# A nanobody against a beta-lactamase-related protein, swap by swap

The target was a beta-lactamase-related domain-containing protein from Burkholderiaceae, possibly just one domain of it: MKKRRISPEEFISKVNAELPRMPGYVHGMCVFLYPDGVDAAYASGYDVHPKSALTRGVVGYAASQVLFYFDVNPQISRVP

The starting binder was a 124-residue nanobody: QVQLQESGGGLVQAGGSLRLSCAASGRTSSIFTMGWFRQAPGKEREFVAAVRWPDDSTYYADSVKGRFTISRDNAKNTVFLQMNSLKPEDTAVYYCAGRRSIHLSSDVDRYNYWGKGTQVTVSS

Computed backbone of the complex, before any changes:
């Protein structure tokens, strides 16, 4: 089954929608296009808030759910 | 490619209440902070209130604290300003504003998107 393509903006929207369903979710966790405040056309990646190992782990679950169904174009990665 | 549309302004007597709404449309998925500013004739645009999406944290100008409540509807990309105990000094054009940053700000220069404004007039 071929995956549908989504934009980086759609990707962060879908990841943010998945986050509350993930194990370890804490209210206020989110992803956003990097750098913070950037116009989507110039985003170089995405980041998590709050910046912690817990948030990165929970976001990892959510992002995996989205990437199972969608390809992100242009490609975008979580910043270190 | 983001549009903000205010509604709910009008004429109200001192001591009364109004509820403003701001609907965001277009490429809104990266707007994380929304707020309200106001501008009275002959004055600079001033901060009223802001809310951020991730945790619904809020921030209010001292002049409205305890009287105004900002809130939002996550499902509809809509922000509300409940204005109670209105005073003639609250008379202004109220502007909705949006910010791509996940951080609250009271600085007008930090907001990326603006509505056209809605008039609120408080009579004595």

The site took in a helix running through target Glu9, Ile12, Ser13 and Asn16, strands bearing Cys30, Val31, Phe32 and His49, and loops at His27–Gly28 and Asp36–Ala40. Numbering is sequential along each chain and follows no antibody scheme. All structures and binding effects here were computed, and none has been tested experimentally.

At the start, the binder's CDR1 loop reached target Glu9 through Arg27 and Ser29, and its Phe32 rested on the target's own Phe32. CDR2 lay by target Asn16, His27, Gly28 and Cys30, while CDR3 met target Phe32, His49 and the loop beginning at Asp36.

## The three binding loops

F32W+D55N+R100T in the binder, compared with the starting design, produced looser predicted binding. Binder Phe32 had lain against target Phe32, Asp55 had made a backbone hydrogen bond to target His27, and Arg100 had hydrogen-bonded to the backbone of target Gly37 and Val38. The variant could not be placed reliably, and with a swap in every loop, none could be singled out.

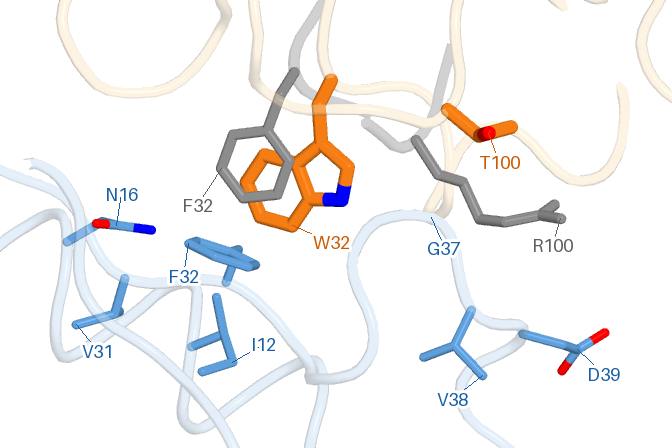
R100T and F32W near target Ile12, Phe32 and Gly37–Asp39, with old side chains in gray, new ones in orange and target residues in blue. Throughout, dashed lines are the polar contacts of just the one model drawn; the text follows the consensus of the predictions, so the two can differ.

For S30I in CDR1, the predicted affinity came out about level. Ser30 had only grazed target Ile12, whereas isoleucine leaned on target Glu9. The added contact brought no clear benefit here, and the starting design stayed in place.

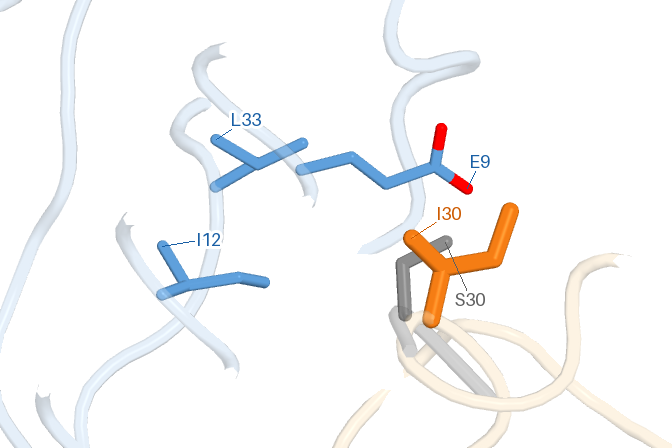
S30I beside target Glu9, Ile12 and Leu33.

Given I102F in CDR3, the model expected diminished binding. Ile102 had nestled against target Phe32 and His49 while making a backbone hydrogen bond to target Asp36. Phenylalanine is also hydrophobic, but its broad, flat ring may have fitted this space poorly. The variant had no dependable pose in which to check that idea.

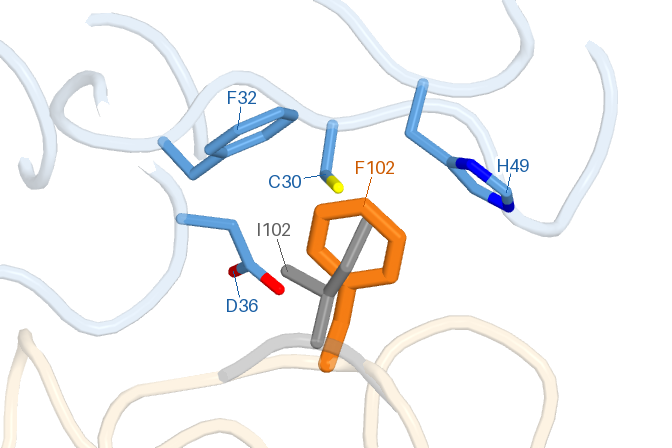
I102F with target Cys30, Phe32, Asp36 and His49.

I102Q, set against the same starting design, also loosened predicted binding, and its placement was again uncertain. Glutamine would bring a polar amide to the spot where isoleucine had covered target Phe32 and His49. Burying an amide without hydrogen-bond partners is costly, which may explain the loss.

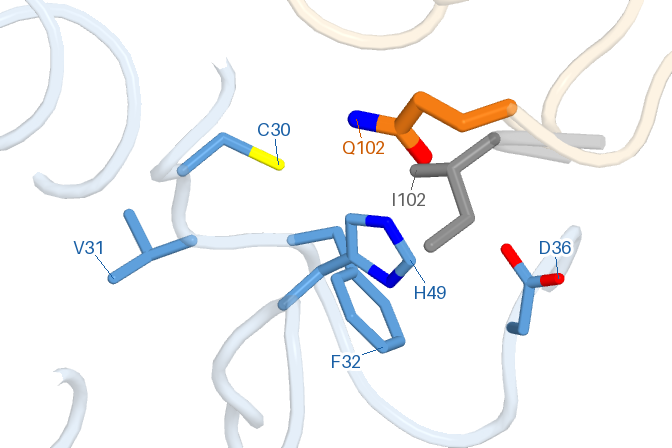
I102Q laid onto the earlier design's pose, with target Cys30, Val31, Phe32, Asp36 and His49.

## CDR3 and CDR2 around the target's strands

With H103R in CDR3, predicted affinity went up, making this the best design so far. Both histidine and arginine only brushed target Asp36. A positive charge near that carboxylate could be favorable, but no salt bridge appeared, so the contacts left the gain unexplained.

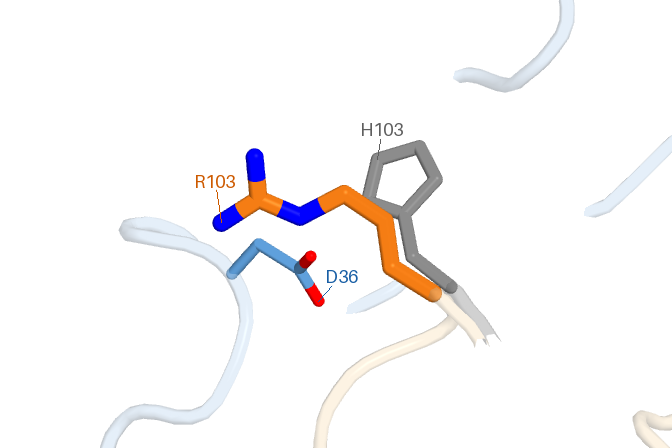
H103R near target Asp36.

When W53L was added in CDR2, the model expected improved binding, and the swap was kept alongside H103R. Trp53 had pressed against target Asn16 and Cys30, while leucine made no lasting contact with the target. Perhaps the bulky indole had hindered neighboring residues from settling, though the contacts alone did not account for the improvement.

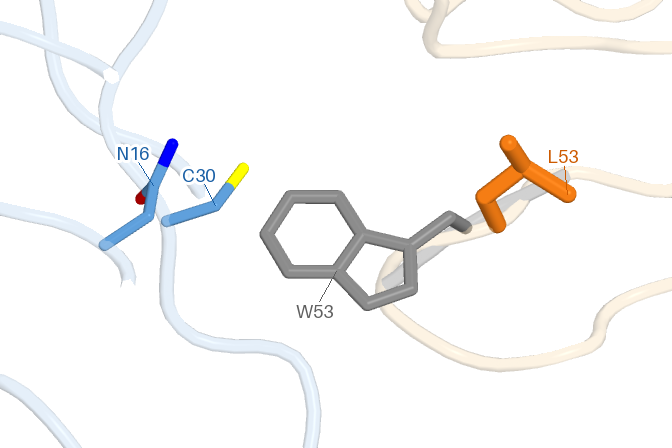
W53L with target Asn16 and Cys30.

I102V, compared with this new best design, gave looser predicted binding. Valine kept the contact with target Phe32 and the backbone hydrogen bond to Asp36, but no longer reached His49. Being one carbon shorter, it probably left the space underfilled. A hydrogen bond that binder Ser30 had by then formed with target Glu9 also disappeared.

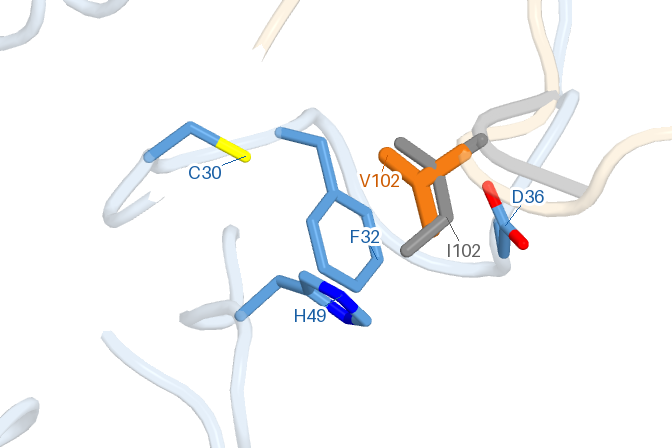
I102V among target Cys30, Phe32, Asp36 and His49.

For P54N in CDR2, the affinity prediction went down. Pro54 had sat against target Gly28 and Cys30. Asparagine still touched Cys30 and formed a hydrogen bond to the Gly28 backbone, yet that did not make up for the change. Proline's compact ring may have both matched this surface and held the loop in shape.

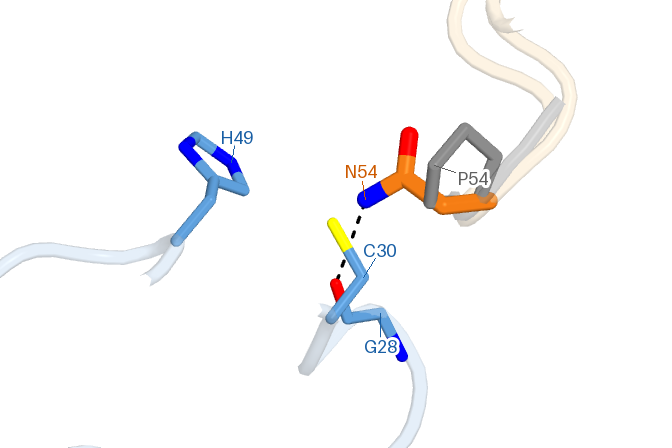
P54N near target Gly28, Cys30 and His49.

Given D109E in CDR3, the model expected essentially unaltered binding, and the swap was not kept. Neither side chain stayed in touch with the target, and the negative charge was preserved. The bond from binder Ser30 to target Glu9 dropped out here too, without an evident cost.

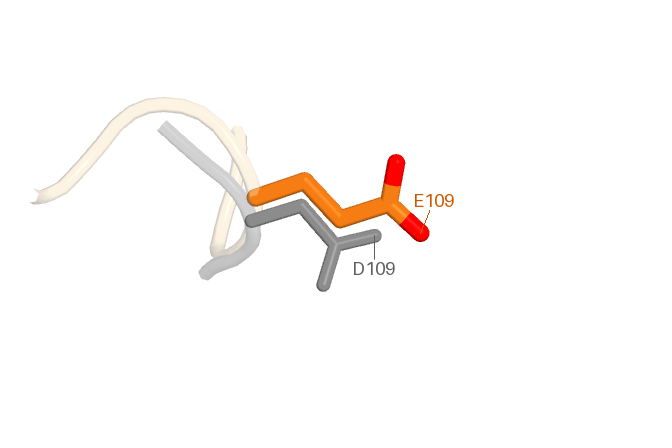
D109E, with no target residue close enough to be drawn.

## The Glu9 helix and the loops across the site

R27E+S30V+R100Y produced far looser predicted binding than the best design so far, with no trustworthy pose. Arg27 had formed a salt bridge with target Glu9, so glutamate would set like charges side by side. Valine could not supply Ser30's side-chain hydrogen bond to Glu9, and tyrosine replaced the arginine lying along target Gly37–Asp39. Any of these could have contributed.

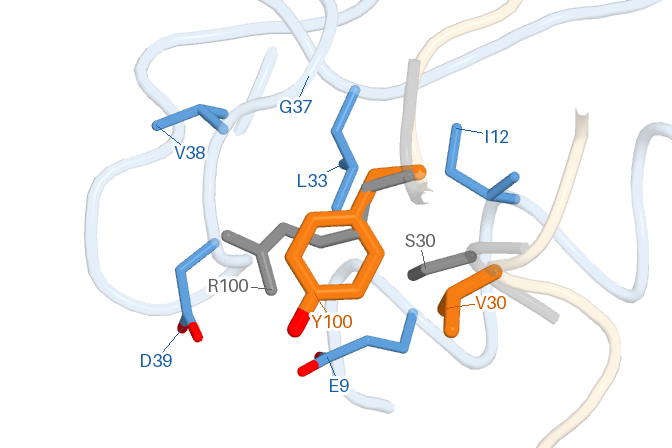
R100Y and S30V with target Glu9, Ile12, Leu33 and Gly37–Asp39.

For S30I, now tried on top of H103R+W53L, predicted affinity rose, and the swap was carried forward. Isoleucine traded serine's hydrogen bond to target Glu9 for close packing against the same residue, plausibly along the nonpolar stem of the glutamate. The same swap had been neutral in the starting design, so its value appeared to depend on the surrounding residues.

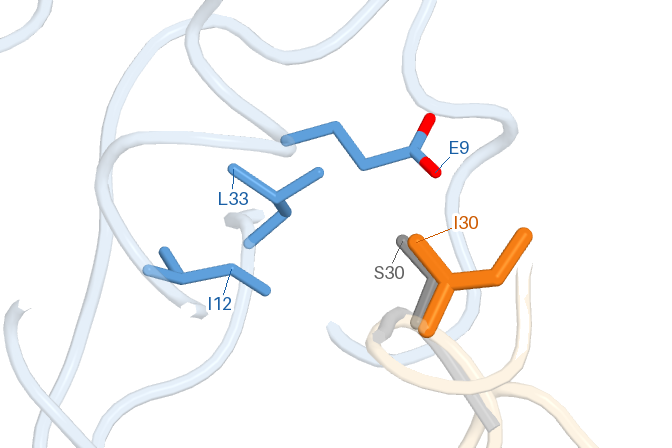
S30I next to target Glu9, Ile12 and Leu33.

With I102V in this updated binder, the model expected greatly diminished binding. Ile102 now fitted against target Asp36 as well as Phe32 and His49. Valine retained only the Phe32 contact and the backbone hydrogen bond to Asp36. The penalty was larger than before, perhaps because there was now a snugger fit to lose.

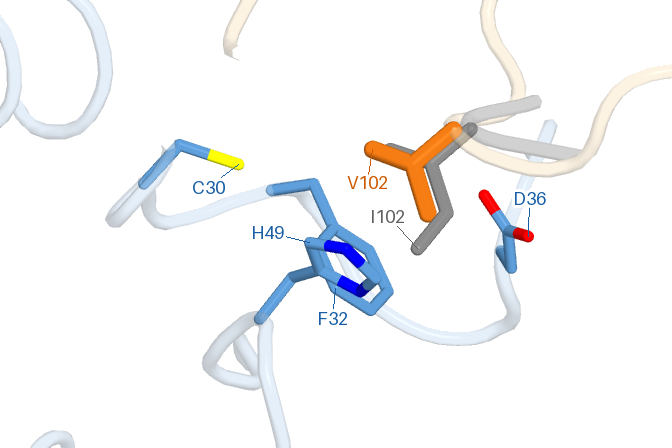
I102V with target Cys30, Phe32, Asp36 and His49.

D56G+D109E+R110K gave tighter predicted binding and became the best design so far. In CDR2, Asp56 had hydrogen-bonded to target His27, and glycine gave up that contact. The two CDR3 positions made no consistent contact before or after. Glycine might have let CDR2 relax, but the contacts offered no explanation, and the gain belonged to the three swaps as a set.

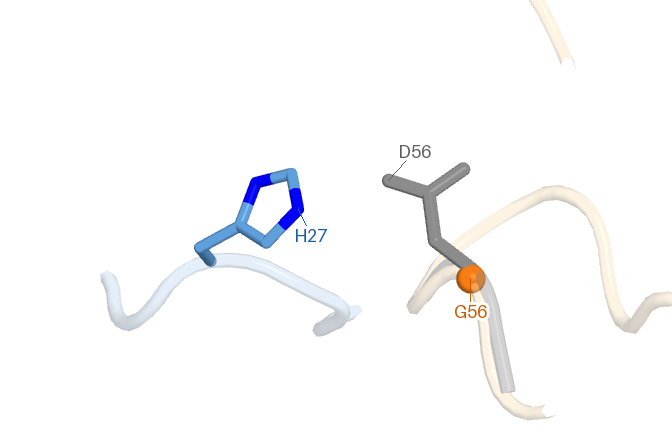
D56G beside target His27.

For R27L+R52Y+S101Y, predicted affinity fell steeply, and the binder's position became uncertain. Leucine could not keep Arg27's salt bridge to target Glu9. One tyrosine replaced Arg52, which had only skimmed target His49, and another put a large ring where Ser101 had hydrogen-bonded to target Asp36. Lost polar pairings and crowding were both plausible causes, and this design could not separate them.

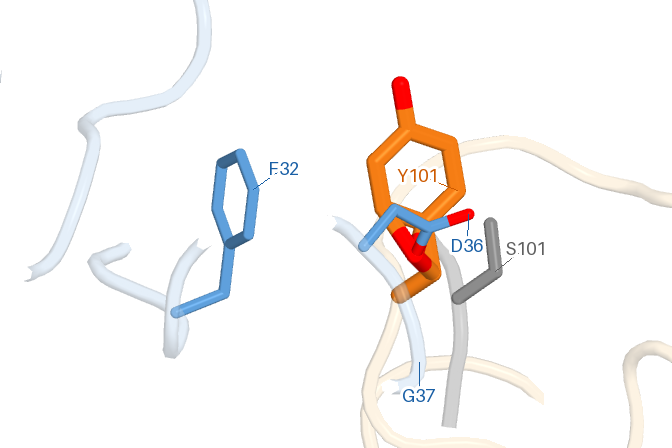
S101Y near target Phe32, Asp36 and Gly37.

## CDR3 along the Asp36–Asp39 loop

Given R100L, the model expected diminished binding. Arg100 had stretched along target Gly37, Val38 and Asp39, hydrogen-bonding to the backbone of the first two. Leucine touched only Gly37, and binder Phe32 also lost contact with target Cys30. This single swap suggested that the exposed loop favored arginine's reach and hydrogen-bond donors over a shorter, greasy side chain.

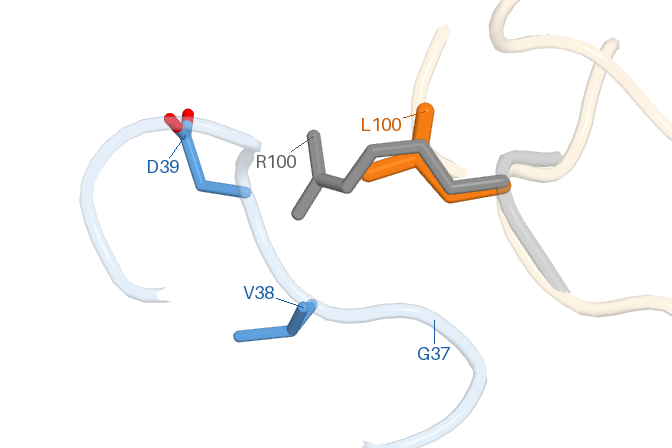
R100L against target Gly37, Val38 and Asp39.

S101G loosened predicted binding relative to the best design so far. Without serine's hydroxyl, the hydrogen bond to target Asp36 vanished, leaving only glancing contact with Asp36 and Gly37. New contacts appeared elsewhere: binder Arg52 and Asp55 engaged target His49, and Arg99 formed a salt bridge with Asp36.

However, binder Phe32 came away from target Ile12 and Val31, and Ile102 stopped packing against Asp36. Ser101 probably helped seat the binder, and the new contacts did not compensate for its removal.

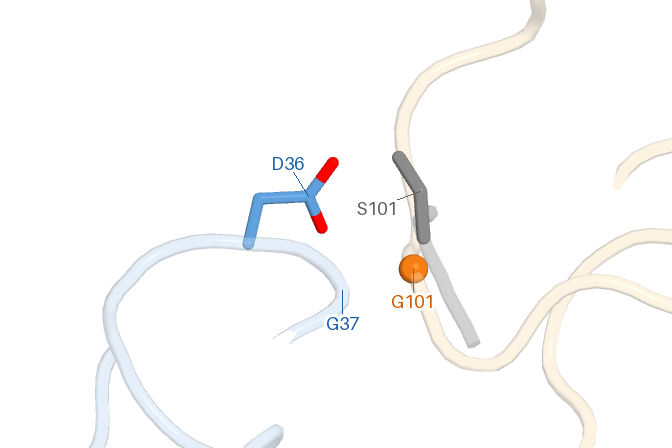
S101G beside target Asp36 and Gly37.

With I30N+R100S+I102N, predicted affinity dropped sharply, and no convincing bound arrangement emerged. Small polar residues replaced Ile30 against target Glu9, Arg100 along target Gly37–Asp39, and Ile102 against target Phe32, Asp36 and His49. The result agreed with the earlier single swaps at 100 and 102, though each swap's share was unknown.

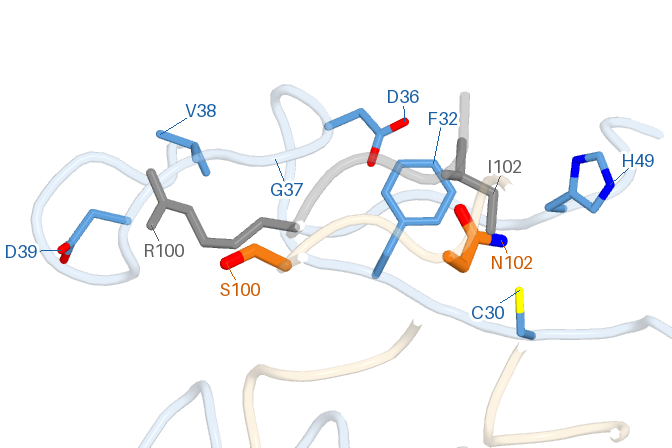
I102N and R100S with target Cys30, Phe32, Asp36–Asp39 and His49.

Given I102H, the model expected much weaker binding. Histidine still met target Phe32 and His49 and kept the backbone hydrogen bond, but lost the packing against Asp36. Binder Asp55 gained contact with target His27, while binder Phe32 and Pro54 parted from target Cys30 and Gly28, respectively. The flat, polar ring seemed to shift the wider interface even while touching familiar partners.

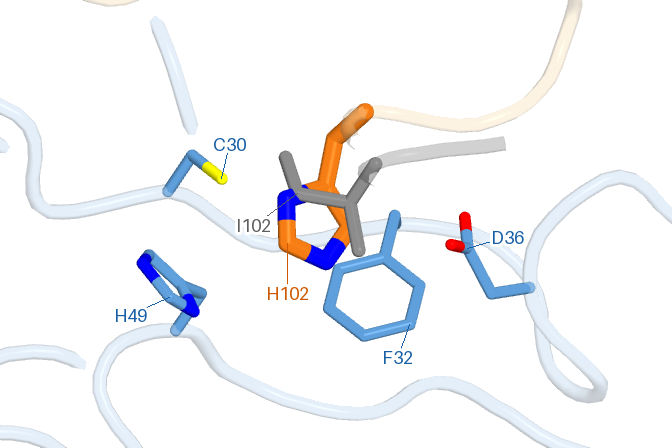
I102H among target Cys30, Phe32, Asp36 and His49.

## The whole interface

The best design overall carried S30I+W53L+D56G+H103R+D109E+R110K. It had a confidently modeled interface and was predicted to bind far better than the starting nanobody.

Its sequence was: QVQLQESGGGLVQAGGSLRLSCAASGRTSIIFTMGWFRQAPGKEREFVAAVRLPDGSTYYADSVKGRFTISRDNAKNTVFLQMNSLKPEDTAVYYCAGRRSIRLSSDVEKYNYWGKGTQVTVSS

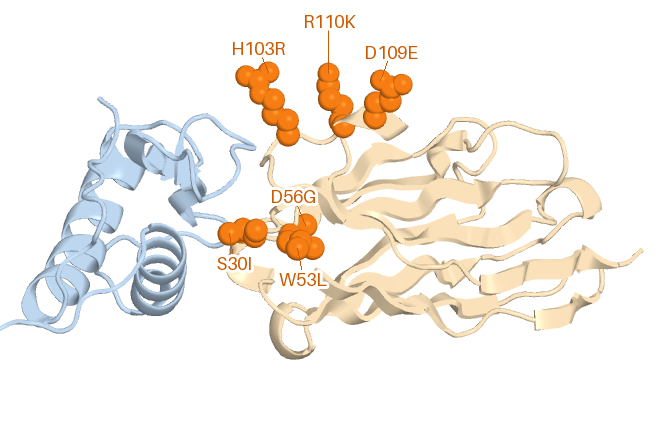
The whole final complex, with the target in pale blue, the binder in pale orange and side chains that differ from the start as orange spheres.

The predictions favored a binder anchored by three neighboring CDR3 residues. Position 100 suited a long hydrogen-bond donor, arginine, along the backbone of target Gly37 and Val38. Position 101 suited serine, with its hydroxyl directed at target Asp36. Position 102 needed isoleucine's branched, nonpolar shape against target Phe32, Asp36 and His49, since the shorter, aromatic and polar replacements all fared worse.

In CDR1, binder Phe32 covered target Ile12, Cys30, Val31 and Phe32, Ser29 rested on target Ser13, and Arg27 paired with target Glu9. Phe32 and Arg27 were changed only in combinations and Ser29 not at all, so the case for an aromatic ring at 32 and a positive charge at 27 rested mainly on their contacts. Isoleucine at 30 helped once H103R and W53L were present. In CDR2, the predictions preferred proline at 54, against target Gly28 and Cys30, and leucine over tryptophan at 53. They also preferred arginine to histidine at 103 in CDR3.

The predictions argued against shortening Arg100, removing Ser101's hydroxyl, reshaping Ile102, or giving up close packing for an extra hydrogen bond, as happened at position 54.